The target was a Parcubacteria protein containing the N-terminal domain of the ATP synthase F1 delta/epsilon subunit. Its site was a patch of largely hydrophobic strands and adjoining loops, bordered by charged residues.

Target sequence: MMKLQVISLKGLEFDGKISSLNLKTTAGEITVLDNHRPLITRLAKGQAVVIKENGEKMSFEIGLGFLEVSERNQATILASQSKLF

Starting antibody Fv: VH: QVQLVQSGAEVKKPGASVKVSCKASGYTSKYAAVSWVRQAPGQGIEWMGWIITKFGETNYAQKVQGRVTMTTDRSTSTAYMDLRSLRSDDTAVYYCARTDLDVSGRTSVSTAFEVWGQGTTVTVSS VL: DVVMTQSPLSLPVTLGQPASISCRSSQSLLDSKGNNNLNWFQQRPGQSPRRLIYKAAYRSSGVPDRFSGSGSGTDFTLKISRVEAEDVGFYYCMQHEFEAHTFGGGTKVEIK

Antibody residues carry H: or L: for the heavy or light chain, target residues have no prefix, and numbering is sequential along each chain. All structures and binding effects here were computed, not measured.

At the start, H:W50, H:I52 and H:F55 in CDR-H2 covered L9, I40, F66 and L78, while H:L101 in CDR-H3 lay against I7 and L9. Salt bridges joined H:K54 to E68, H:E57 to R42 and L:E97 to K10.

## Design 1: H:W50Y and L:N37K

With H:W50Y and L:N37K, predicted affinity fell sharply. H:W50 had rested on L9 and S80, and L:N37 on K10, but the mutant could not be placed reliably. A smaller ring or repulsion from K10 might have been responsible.

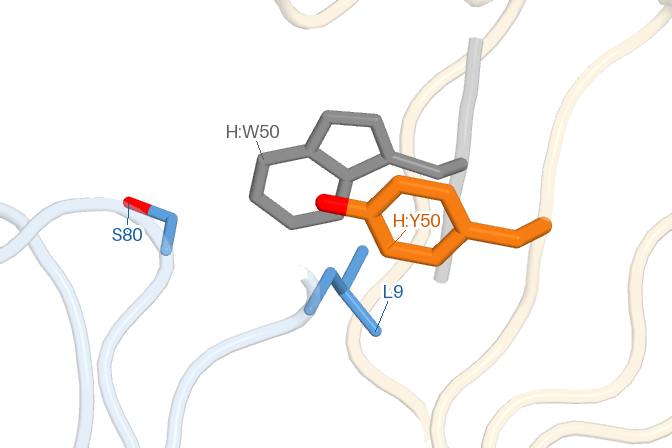
H:W50Y near L9 and S80, with the old side chain gray, the new one orange and target residues blue. Only one of the repeated predictions is pictured each time, with dashes for its possible hydrogen bonds; only those that persist from model to model count as bonds in the text.

## Design 2: H:E57L and L:E97K

H:E57L and L:E97K left predicted affinity about level with the start. The bridges to R42 and K10 disappeared, but H:L57 met L64 and S80, and L:K33 paired with E13, perhaps compensating.

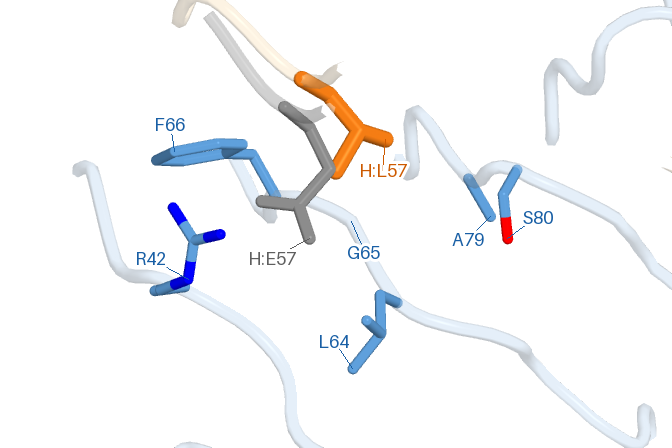
H:E57L with R42, L64 and S80.

## Design 3: H:E57N and H:L101I

Pairing H:E57N with H:L101I made little difference to modelled binding. H:N57 gave up the R42 bridge and touched F66, while H:I101 kept L9 and traded I7 for G11. The starting design remained the running best.

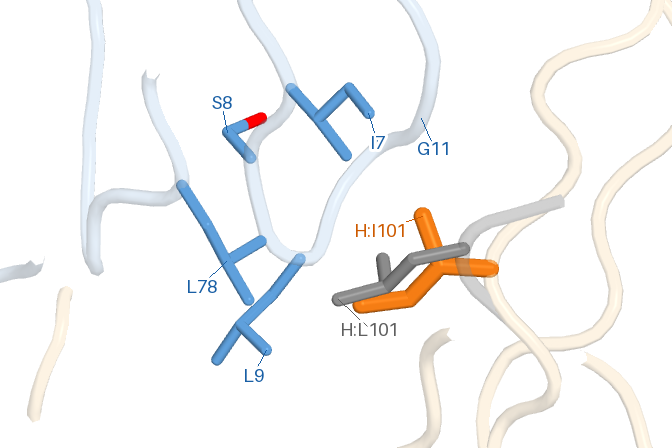
H:L101I with I7, L9 and G11.

## Design 4: H:I52F

H:I52F increased predicted affinity and became the running best. Phenylalanine retained isoleucine's contacts with L9 and L78 and also reached A79 and S80. The broader ring probably covered this hydrophobic patch more fully.

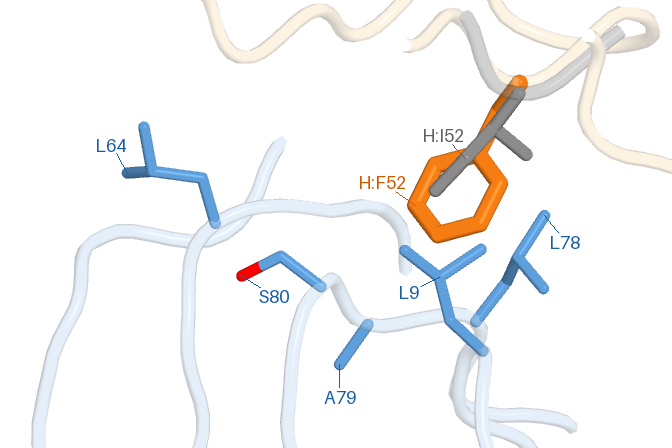
H:I52F with L9, L78, A79 and S80.

## Design 5: H:K30R and H:F55L

Adding H:K30R and H:F55L made the antibody more likely to bind, by the model, and both were carried forward. In CDR-H1, H:R30 formed a salt bridge with E68, which lysine had only grazed. H:L55 kept I40 and F66, left E68 and L78, and met R42 through packing and a backbone hydrogen bond. Either mutation could have supplied the gain.

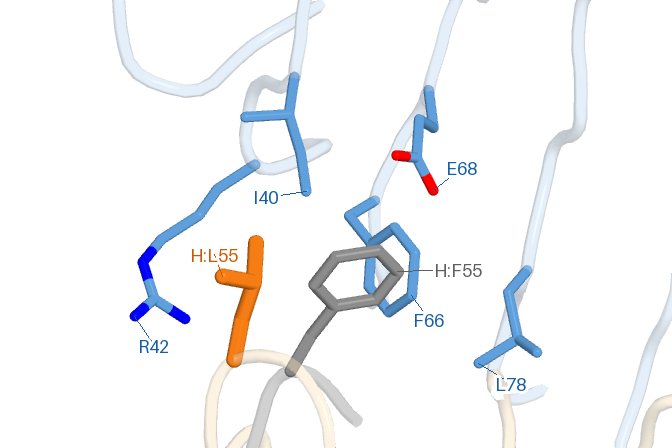
H:F55L with I40, R42, F66, E68 and L78.

## Design 6: H:F52P and H:T99R

H:F52P with H:T99R caused a large decrease in predicted affinity. Proline held L9 and L78 but lost G65, A79 and S80. In CDR-H3, H:R99 hydrogen-bonded to the backbone of L9 and K10, where threonine had hardly reached. The antibody also shifted on the target, suggesting that lost ring packing, added bulk or both had disturbed the fit.

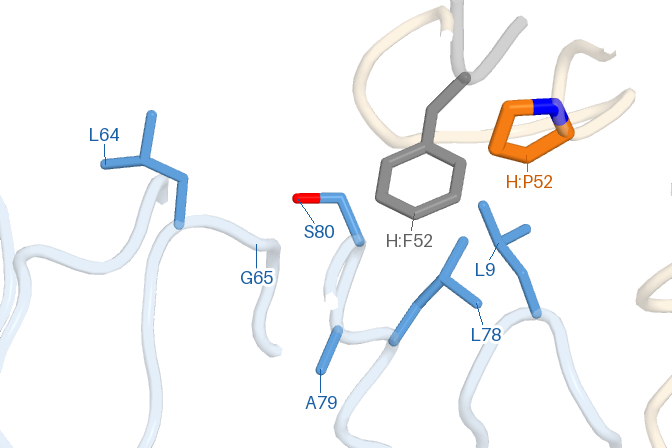
H:F52P with L9, G65, L78, A79 and S80.

## Design 7: H:A33L

Predicted affinity decreased with H:A33L in CDR-H1. Leucine pressed against L9, which alanine had only brushed, and L:K33 gained a hydrogen bond to the L12 backbone, but L:H96 lost K10. There may have been too little room for the larger side chain.

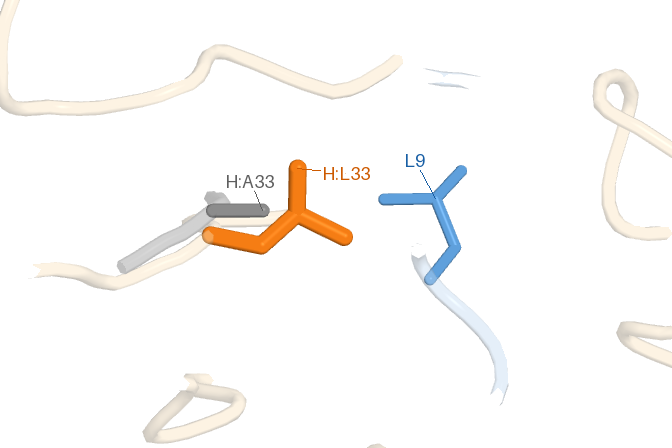
H:A33L beside L9.

## Design 8: H:L55S

By the model, H:L55S made binding less likely. Serine preserved the backbone hydrogen bond to R42 and the contact with F66, but no longer packed against I40 or R42. Nonpolar bulk therefore seemed to matter here.

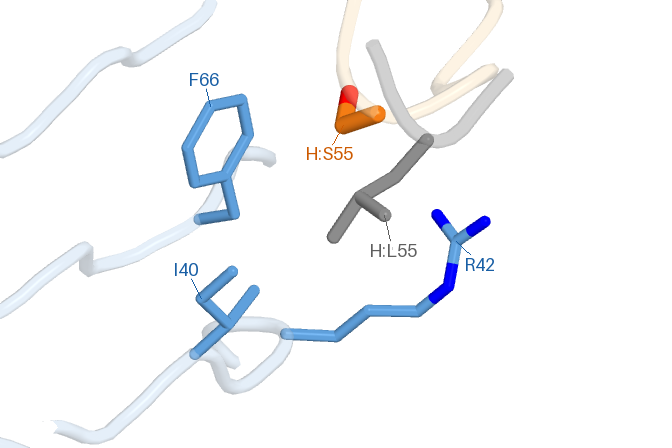
H:L55S with I40, R42 and F66.

## Design 9: H:E57I

H:E57I left predicted affinity essentially unchanged and was not kept. Isoleucine stayed against G65 and exchanged the R42 salt bridge for packing with L64 and F66, apparently an even trade.

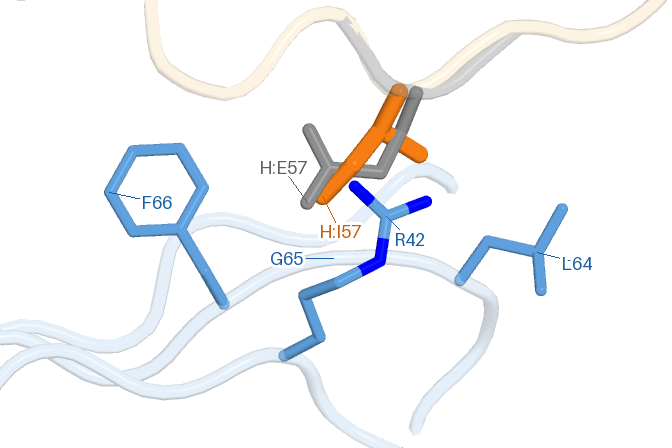
H:E57I with R42, L64, G65 and F66.

## Design 10: L:E99D

After L:E99D in CDR-L3, predicted affinity held steady. The shorter aspartate lost the K45 bridge and hydrogen-bonded to Q81 instead of S80, suggesting that this polar edge allowed alternative arrangements.

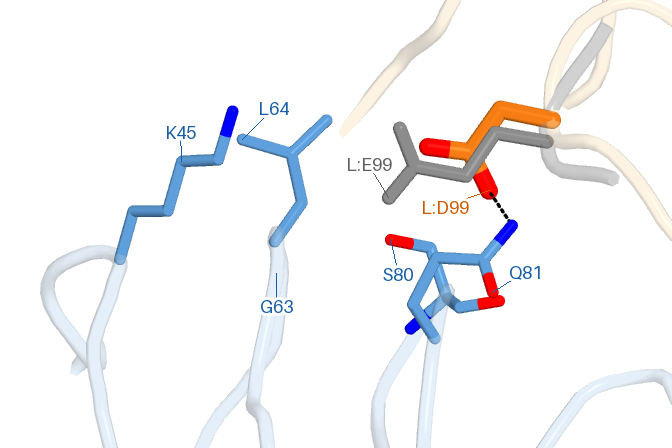
L:E99D with K45, S80 and Q81.

## Design 11: H:E57I and L:E99D

Combining H:E57I and L:E99D also matched the running best in modelled binding, without replacing it. H:I57 again lay against L64, G65 and F66, while L:D99 hydrogen-bonded to S80. The R42 and K45 bridges appeared dispensable even together.

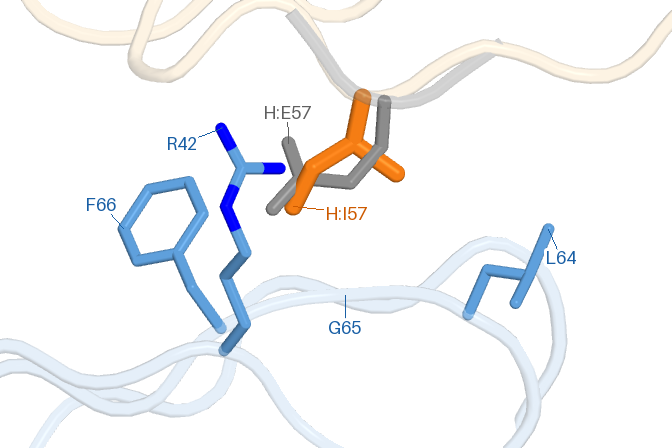
H:E57I in the double mutant, with R42, L64, G65 and F66.

## Design 12: H:L101W and L:E99H

The design carrying H:L101W and L:E99H was far less likely to bind, by the model. Tryptophan added L9 to leucine's contacts with I7 and L78, while histidine lost K45 and S80 and hydrogen-bonded to Q81. Aspartate had made a similar trade harmlessly, so crowding by tryptophan was plausible, though the contacts did not establish it.

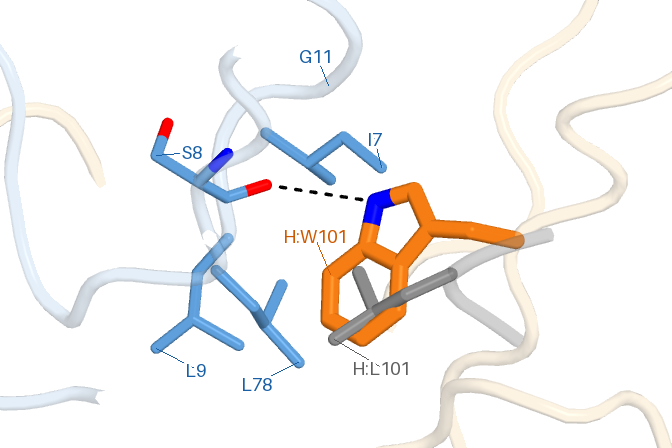
H:L101W with I7, L9 and L78.

## Design 13: H:L55Q and H:T99N

H:L55Q and H:T99N lowered predicted affinity. Glutamine kept F66 but lost I40 and R42, much as serine had. H:N99 gained a hydrogen bond to the L9 backbone, and H:K54 lost its bridge to E68. Reduced hydrophobic packing was a likely contributor, although neither mutation was tested alone.

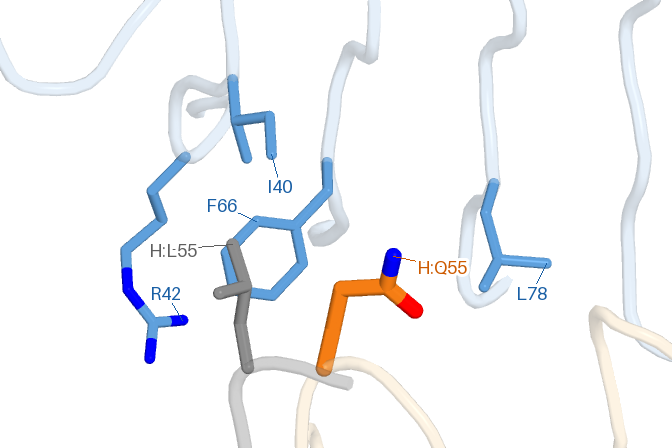
H:L55Q with I40, R42 and F66.

## Design 14: H:T53P and H:L55F

Predicted affinity rose with H:T53P and H:L55F, giving a new running best. The restored phenylalanine lacked leucine's backbone hydrogen bond but covered T41 as well as I40, R42 and F66. Proline just grazed F66, where threonine had made no lasting contact. Nearby, H:F52 gained F66 and H:E57 gained L64, although H:K54 lost its E68 bridge. Proline may have shaped CDR-H2 to seat both rings, but the credit belonged to the pair.

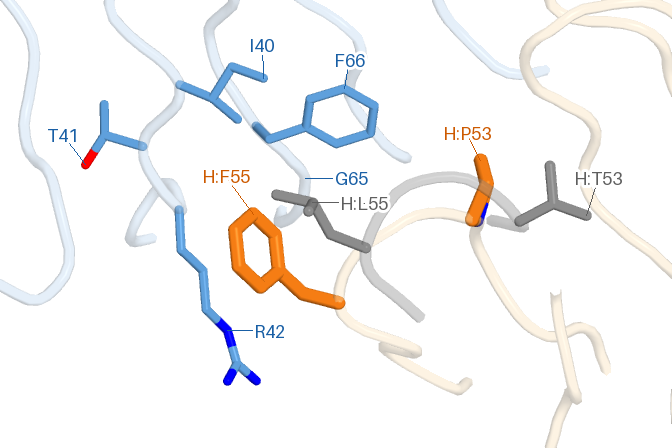
H:L55F and H:T53P with I40, T41, R42, G65 and F66.

## Design 15: H:L101F and L:F98N

H:L101F together with L:F98N sharply reduced predicted affinity. H:F101 kept I7 and L9 but exchanged L78 for G11, while the light-chain position went from skimming K83 to skimming S82. H:F52 lost F66 and H:V103 lost L12, so the ring may have displaced its neighbours, or L:F98 may have been supporting its own loop.

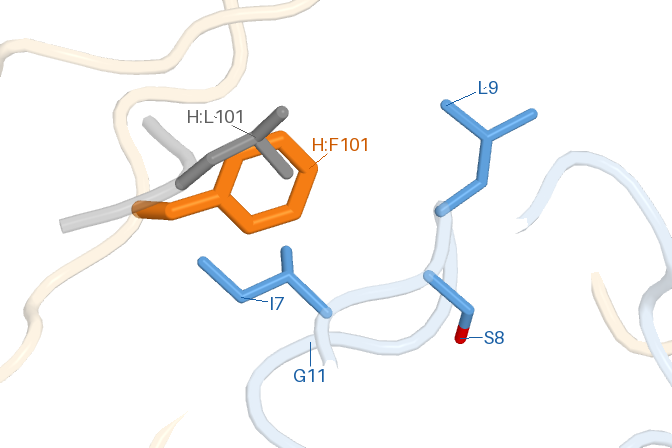
H:L101F with I7, L9 and G11, the old binder overlaid on the new pose.

## Design 16: H:Y31I and H:G105A

With H:Y31I and H:G105A, the model found binding less likely. Isoleucine retained L78 but lost tyrosine's F66 contact and hydrogen bond to E68, and the H:R30 bridge to E68 went too. H:A105, replacing a glycine that had grazed L12, met I7 as H:V103 left it. Losing the tyrosine's ring and hydroxyl was one plausible cause.

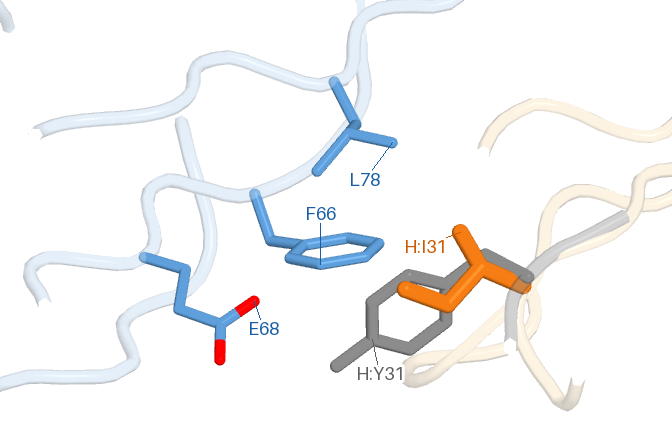
H:Y31I with F66, E68 and L78.

## Design 17: H:T107W and H:S110E

H:T107W and H:S110E in CDR-H3 brought a steep drop in predicted affinity. The original residues had lightly touched L12 and K10, respectively. Tryptophan now lay on I7, glutamate found no stable partner, and H:V103 lost I7 and L12. The added bulk or charge may have disrupted the loop's packing.

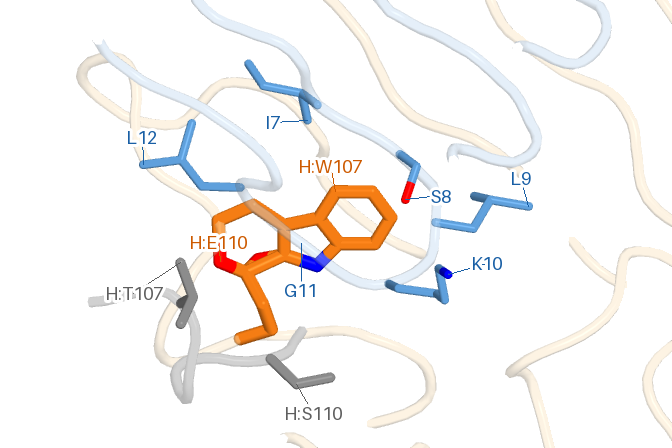
H:T107W and H:S110E with I7, K10 and L12, the old binder overlaid on the new pose.

## What the predictions favored

Design 14 was the overall best, with a confidently modelled interface and far higher predicted affinity than the start. It carried H:K30R, H:I52F and H:T53P, with H:F55 back in its original form.

Final sequence: VH: QVQLVQSGAEVKKPGASVKVSCKASGYTSRYAAVSWVRQAPGQGIEWMGWIFPKFGETNYAQKVQGRVTMTTDRSTSTAYMDLRSLRSDDTAVYYCARTDLDVSGRTSVSTAFEVWGQGTTVTVSS VL: DVVMTQSPLSLPVTLGQPASISCRSSQSLLDSKGNNNLNWFQQRPGQSPRRLIYKAAYRSSGVPDRFSGSGSGTDFTLKISRVEAEDVGFYYCMQHEFEAHTFGGGTKVEIK

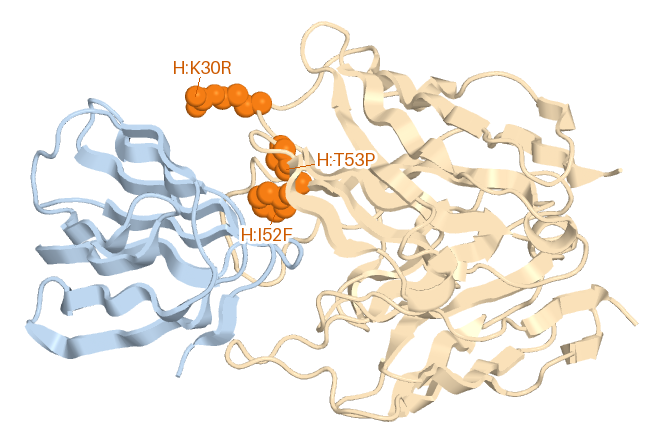
The final complex, with the target pale blue, the binder pale orange and side chains that differ from the start as orange spheres.

The predictions favored broad hydrophobic coverage of L9, I40, F66 and L78 by CDR-H2. Phenylalanine at H:52 had the clearest support, having helped on its own. H:55 suited a large nonpolar residue, either leucine or, in the best design, phenylalanine alongside H:P53. H:W50 on L9, H:R30 and H:Y31 at E68, and a medium aliphatic residue at H:101 completed the preferred arrangement, though their evidence came from paired mutations.

The charged rim was more forgiving. H:57 accepted acidic, polar or aliphatic residues, L:99 accepted either acid, and the bridges to R42, K45 and K10 could be traded for other contacts with little predicted change.

The model disfavored polar residues at H:55 and leucine in place of the small H:A33. Designs with proline at H:52, aromatics at H:101, or added bulk and charge at H:107 and H:110 fared particularly poorly, all as double mutants. On this target, a new contact seemed to help mainly when the surrounding hydrophobic packing survived.